# Side-chain swaps in a minibinder against NirD

The target is the nitrite reductase small subunit NirD from Actinomycetes.

Target sequence: MITTTEPVCRLDDLLPERPVAAMIDGRQVAIVRLHDDRVVAVGMWDPFARANVMARGLVGSSLVDGEDVPVLFSPMYKQAFDLRTGVCLSDPAKALGTWAVAVLDGRVFVGSQVTEEAPLRRPAEGLARAG

Starting binder: SKEYVKKGREMVKLAEKYLKKLKKREATFKAVERALEEINDFLFNGKVPSWLSKEEKEEMIKLVQKYMKLEKEMRRIIKERRENGEDDDDELNN

Every structure and binding outcome here comes from computation, not measurement.

## Ile61Trp

Ile61Trp gives a large predicted loss against the starting design, our first reference. On binder helix 3, Ile61 nestles against target Leu104, Arg107 and Phe109. The mutant cannot be placed reliably, perhaps because the indole is too bulky.

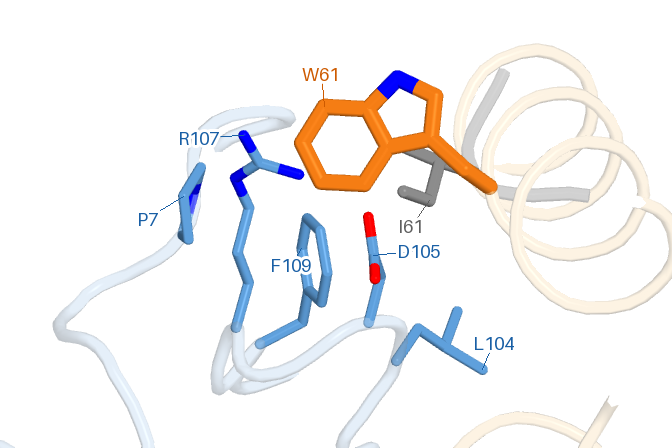
Ile61Trp near target Leu104, Arg107 and Phe109, with the old side chain gray, the new one orange and target residues blue. In every panel, a dashed line is a polar contact in that particular model; the text goes by what most predictions agree on, which may be fewer bonds.

## Met68Arg

Met68Arg is predicted to bind far worse. The helix 3 methionine lies against target Thr5 and Phe109, where a charge may be costly to bury. No dependable complex emerges to confirm this.

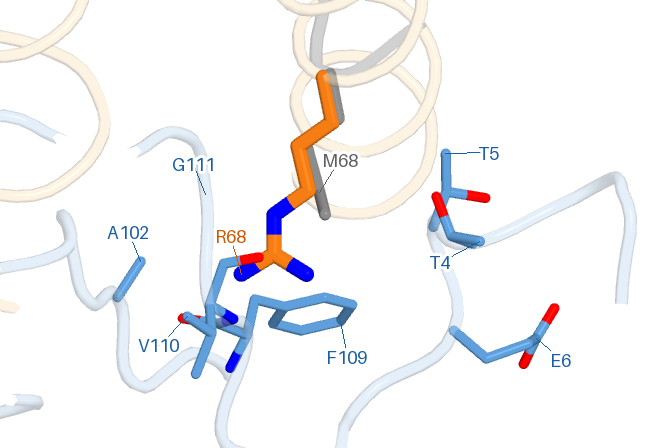
Met68Arg laid onto the earlier pose, near target Thr5 and Phe109.

## Phe44Leu and Arg75Met

With Phe44Leu and Arg75Met, predicted affinity falls sharply. The binder's loop residue Phe44 covers target Ala100, Val101, Ala102, Phe109 and Gly111, while Arg75 on helix 3 hydrogen-bonds to target Ser112. The mutant's placement is uncertain, and either swap could be responsible.

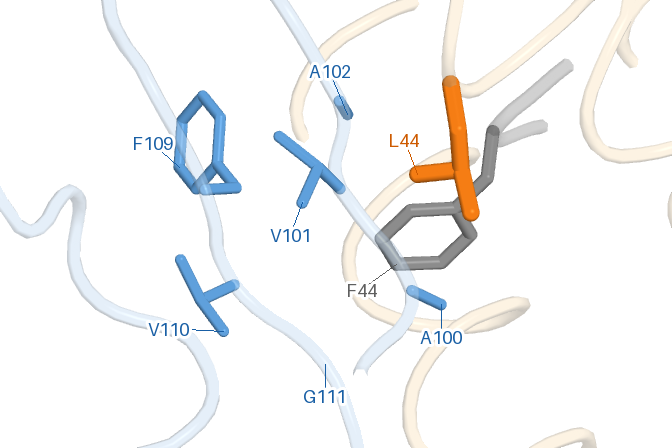
Phe44Leu near target Ala100, Val101, Ala102 and Phe109.

## Val48Ser

Val48Ser brings a large predicted gain and becomes the reference. In the binder's loop, valine touches target Leu104, whereas serine meets target Val103. Backbone hydrogen bonds appear from binder Asn45 to target Val101, and from binder Gly46 to target Val39 and Val101. The smaller, unbranched side chain probably lets the loop pair with these strands.

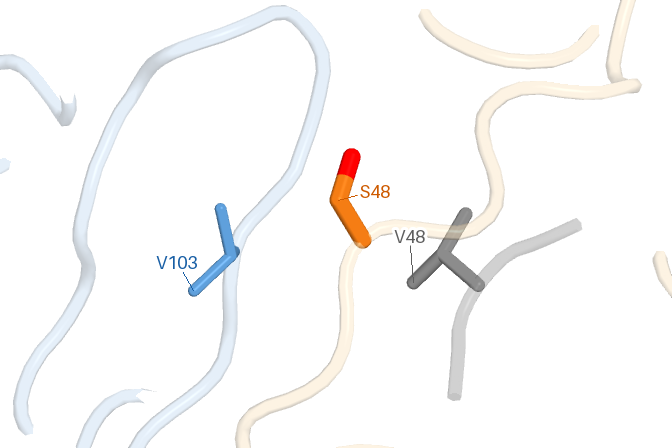
Val48Ser beside target Val103, with the old binder laid onto the new pose.

## Gln65Leu and Arg75Lys

Together, Gln65Leu and Arg75Lys on helix 3 are predicted to bind worse. Leu65 still touches target Phe109 but loses glutamine's packing and backbone hydrogen bond with target Thr5. Lys75 keeps the bond to target Ser112. Suspicion therefore falls on position 65, although neither swap is isolated.

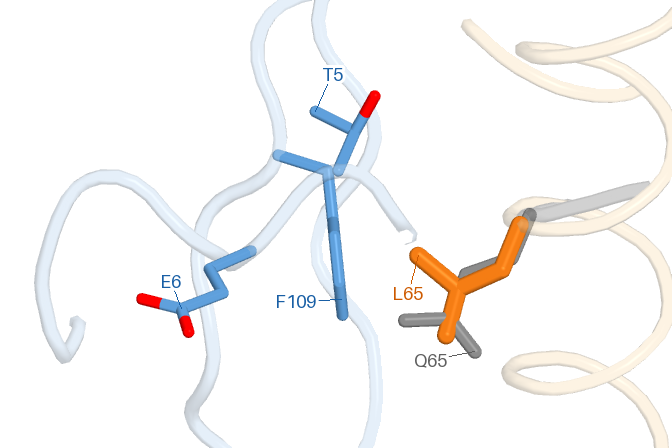
Gln65Leu near target Thr5 and Phe109.

## Lys69Thr

Lys69Thr leaves predicted affinity about level, and the reference stays. On helix 3, lysine rests against target Thr5, which the shorter threonine hardly reaches. Binder Met68 gains contact with target Phe109, so the lysine contact may be either dispensable or compensated.

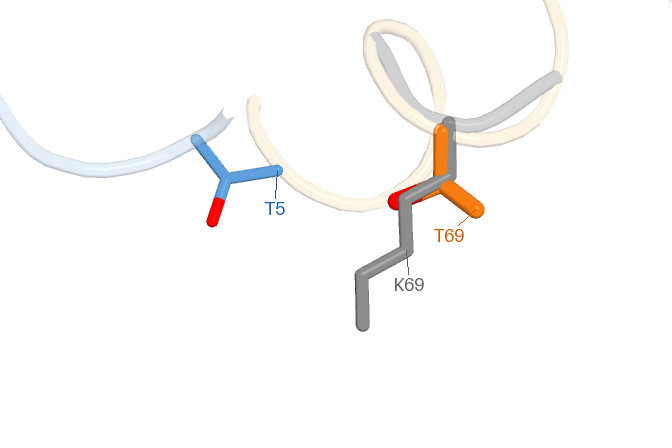
Lys69Thr beside target Thr5.

## Arg75Glu

Arg75Glu makes little predicted difference and is not kept. This helix 3 position loses its hydrogen bond to target Ser112 and reverses its charge, suggesting that neither feature is essential.

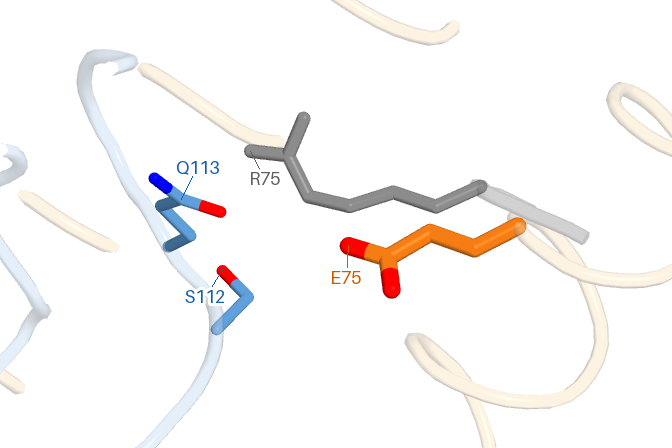
Arg75Glu near target Ser112 and Gln113.

## Pro49Tyr

Pro49Tyr produces a large predicted loss. Both residues touch target Leu104, but the neighboring binder Ser48 loses contact with target Val103. Proline's constrained backbone may hold the loop in a shape that tyrosine cannot maintain.

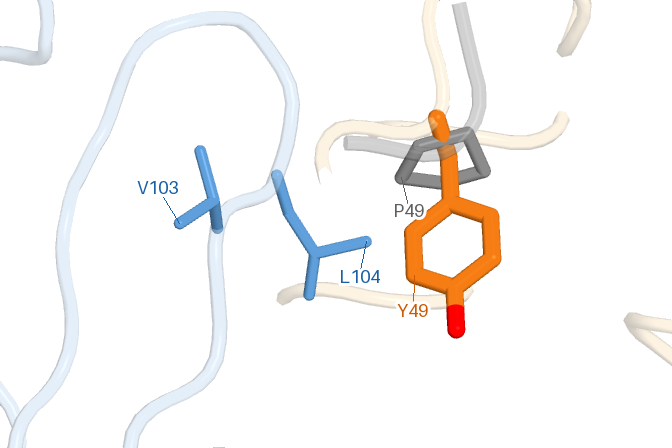
Pro49Tyr near target Val103 and Leu104.

## Gly46Val

With Gly46Val, predicted affinity falls steeply. Valine touches target Arg38, but glycine's backbone bonds to target Val39 and Val101 vanish, as does the bond from binder Asn45. Strand pairing probably needs glycine's small size or its access to unusual backbone angles in this loop.

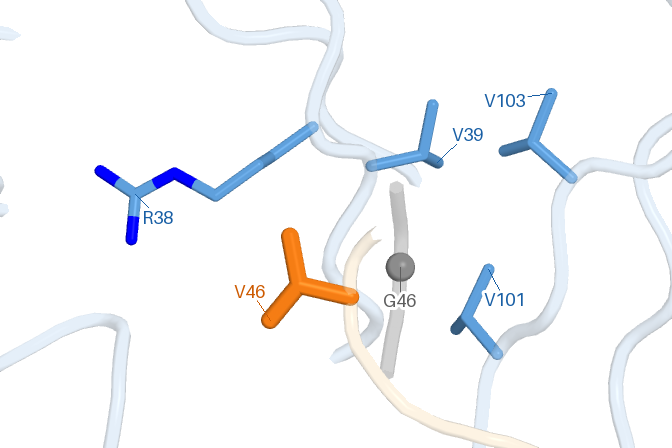
Gly46Val near target Arg38, Val39 and Val101.

## Leu43Tyr

The Leu43Tyr mutant is predicted to bind worse. On helix 2, leucine only grazes target Ala102, and tyrosine only grazes target Val101 and Ala102. These contacts do not explain the loss.

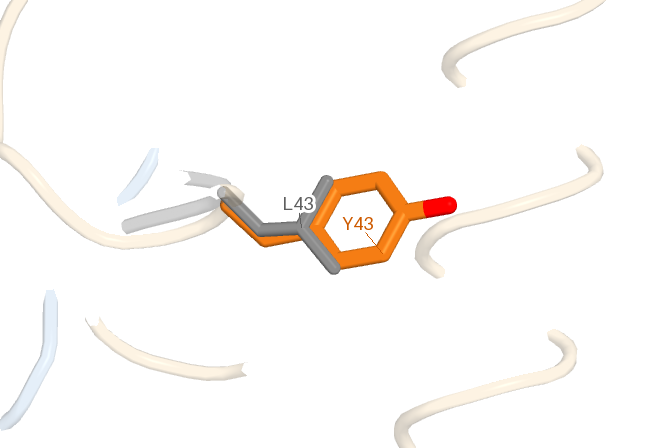
Leu43Tyr, with no target residue close enough to be drawn.

## Val64Ser and Glu71Asn

A large predicted loss follows Val64Ser and Glu71Asn, both on helix 3. In the reference, Val64 meets target Leu104 and Glu71 hydrogen-bonds to target Ser112. The mutant finds no convincing binding position. Losing nonpolar contact is a plausible cause, but the swaps cannot be separated.

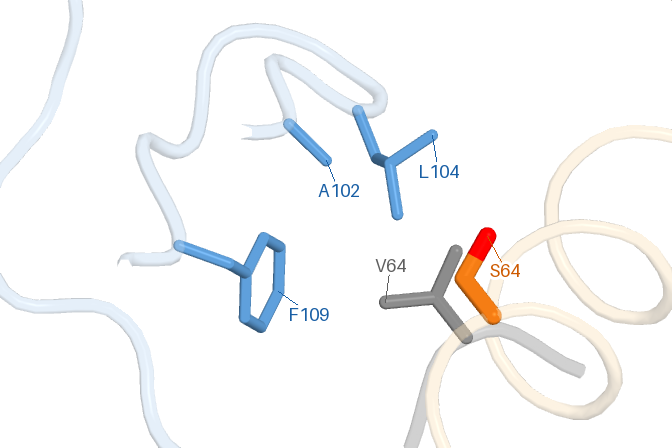
Val64Ser near target Ala102, Leu104 and Phe109.

## Asn40Tyr

Predicted affinity falls with Asn40Tyr. The helix 2 asparagine scarcely reaches the target, whereas tyrosine contacts target Ala100, Gly111 and Ser112 and hydrogen-bonds to that serine. The richer contacts leave the loss unexplained.

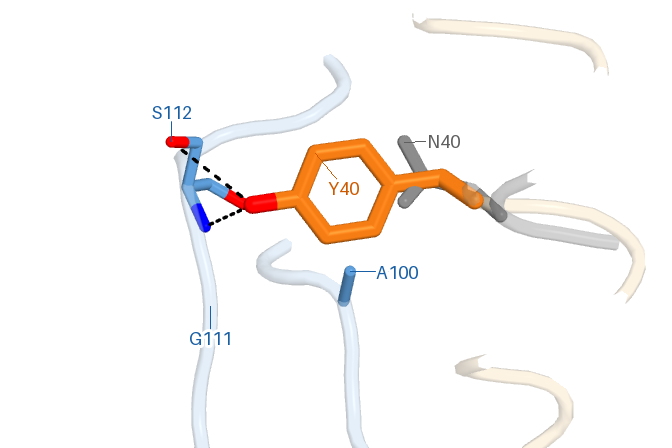
Asn40Tyr near target Ala100, Gly111 and Ser112.

## Phe44Trp

Phe44Trp is predicted to bind about as well as the reference, which stays. Tryptophan preserves this loop position's contacts and adds target Val110. The patch seems to accept a larger aromatic ring without rewarding it.

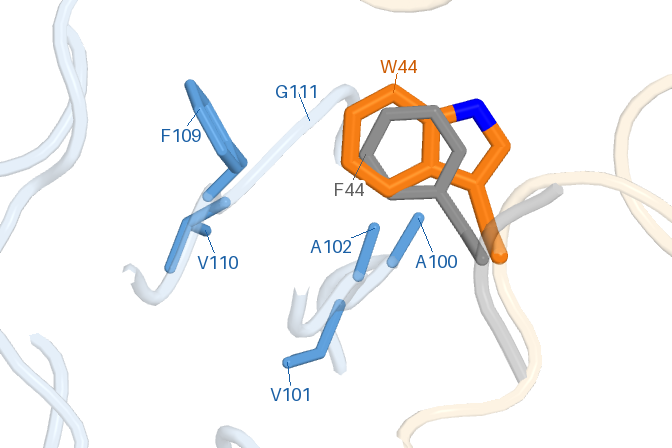
Phe44Trp near target Ala100, Phe109 and Val110.

## Glu71Asp

Predicted affinity rises with Glu71Asp, making this mutant the reference. The shorter acid keeps the hydrogen bond to target Ser112, and binder Met68 gains contact with target Phe109. Helix 3 may sit more snugly, but the same contact appears with Lys69Thr and Leu43Tyr without a benefit, so it is an incomplete explanation.

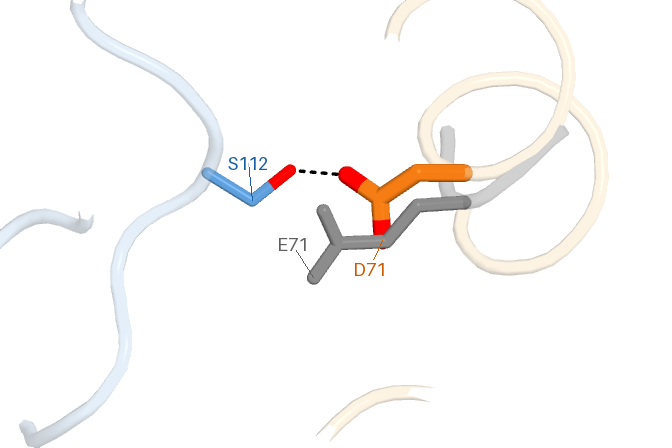
Glu71Asp beside target Ser112.

## Gln65Leu and Met68Glu

Combining Gln65Leu with Met68Glu gives a large predicted loss. On helix 3, Leu65 retains packing but cannot hydrogen-bond to the backbone of target Thr5, while Glu68 gives up methionine's close contact with target Thr5 and Phe109. Binder Glu58 also comes near the like-charged target Asp105. Any of these changes could contribute.

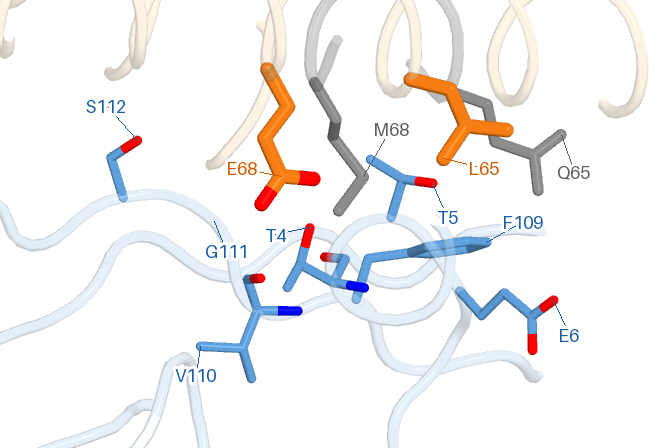
Met68Glu and Gln65Leu near target Thr5 and Phe109.

## Lys47Val

Lys47Val is predicted to bind worse. This loop residue trades contact with target Arg38 for target Val103. Binder Gly46 and Ser48 gain backbone bonds to Val103, while binder Asn45 loses its bond to target Val101 and Gly46 its bond to target Val39. The shifted pairing appears less favorable.

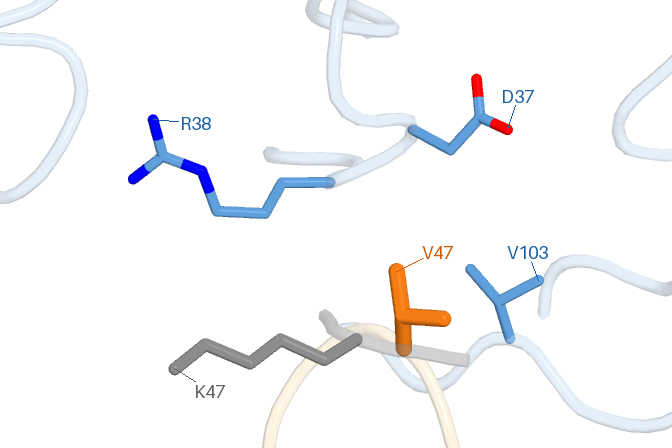
Lys47Val near target Asp37, Arg38 and Val103.

## Asn40Ile and Asn45Thr

Asn40Ile with Asn45Thr yields a predicted gain, and both swaps join the reference. On helix 2, Ile40 settles against target Val114, which asparagine only brushes. In the loop, Thr45 keeps the backbone bond to target Val101, though binder Phe44 loses touch with target Phe109 and Gly111. Added nonpolar contact or threonine's preference for extended backbones could help, but neither swap is tested alone.

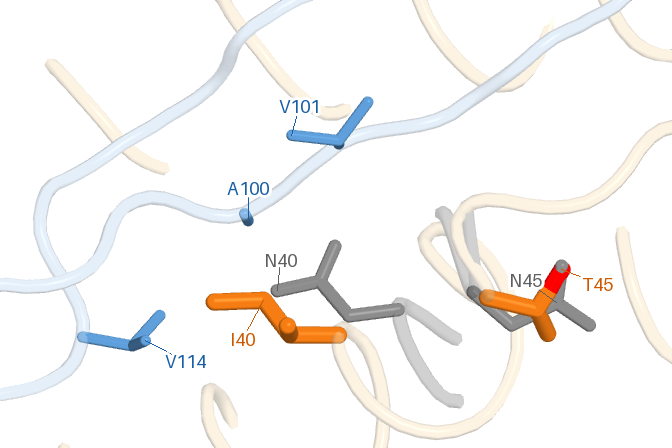
Asn40Ile and Asn45Thr near target Ala100, Val101 and Val114.

## The resulting design

The best design carries Asn40Ile, Asn45Thr, Val48Ser and Glu71Asp. It is predicted to bind far better than the start, with a confidently modelled interface.

Final binder: SKEYVKKGREMVKLAEKYLKKLKKREATFKAVERALEEIIDFLFTGKSPSWLSKEEKEEMIKLVQKYMKLDKEMRRIIKERRENGEDDDDELNN

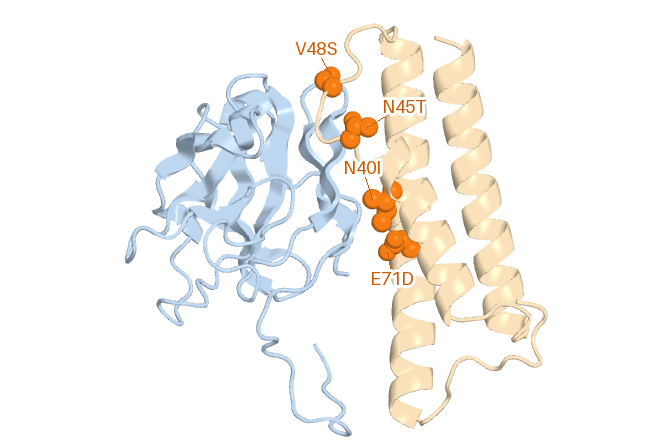
The final complex, with the target pale blue, the binder pale orange and side chains that differ from the start as orange spheres.

## What NirD wants from a binder

The predictions favor a loop whose backbone pairs with target Val39 and Val101 through binder positions 45 and 46. They prefer glycine at 46, serine at 48 and proline at 49, and valine fares worse at 46, 47 and 48. At binder position 44, either phenylalanine or tryptophan suits the target stretch from Ala100 to Ala102.

Along helix 3, the models favor nonpolar Ile61, Val64 and Met68 over the target surface around Leu104 and Phe109, with binder Gln65 bonding to the backbone of target Thr5. They argue against tryptophan at 61 and arginine at 68. The case against serine at 64, leucine at 65 and glutamate at 68 rests only on paired swaps.

Facing target Ser112, aspartate is favored over glutamate at binder position 71, while positions 69 and 75 appear more tolerant. Binder Ile40 and Thr45 are favored as a pair. Tyrosine at 40 or 43 lowers predicted affinity, so added bulk is best avoided there, even where it makes new contacts.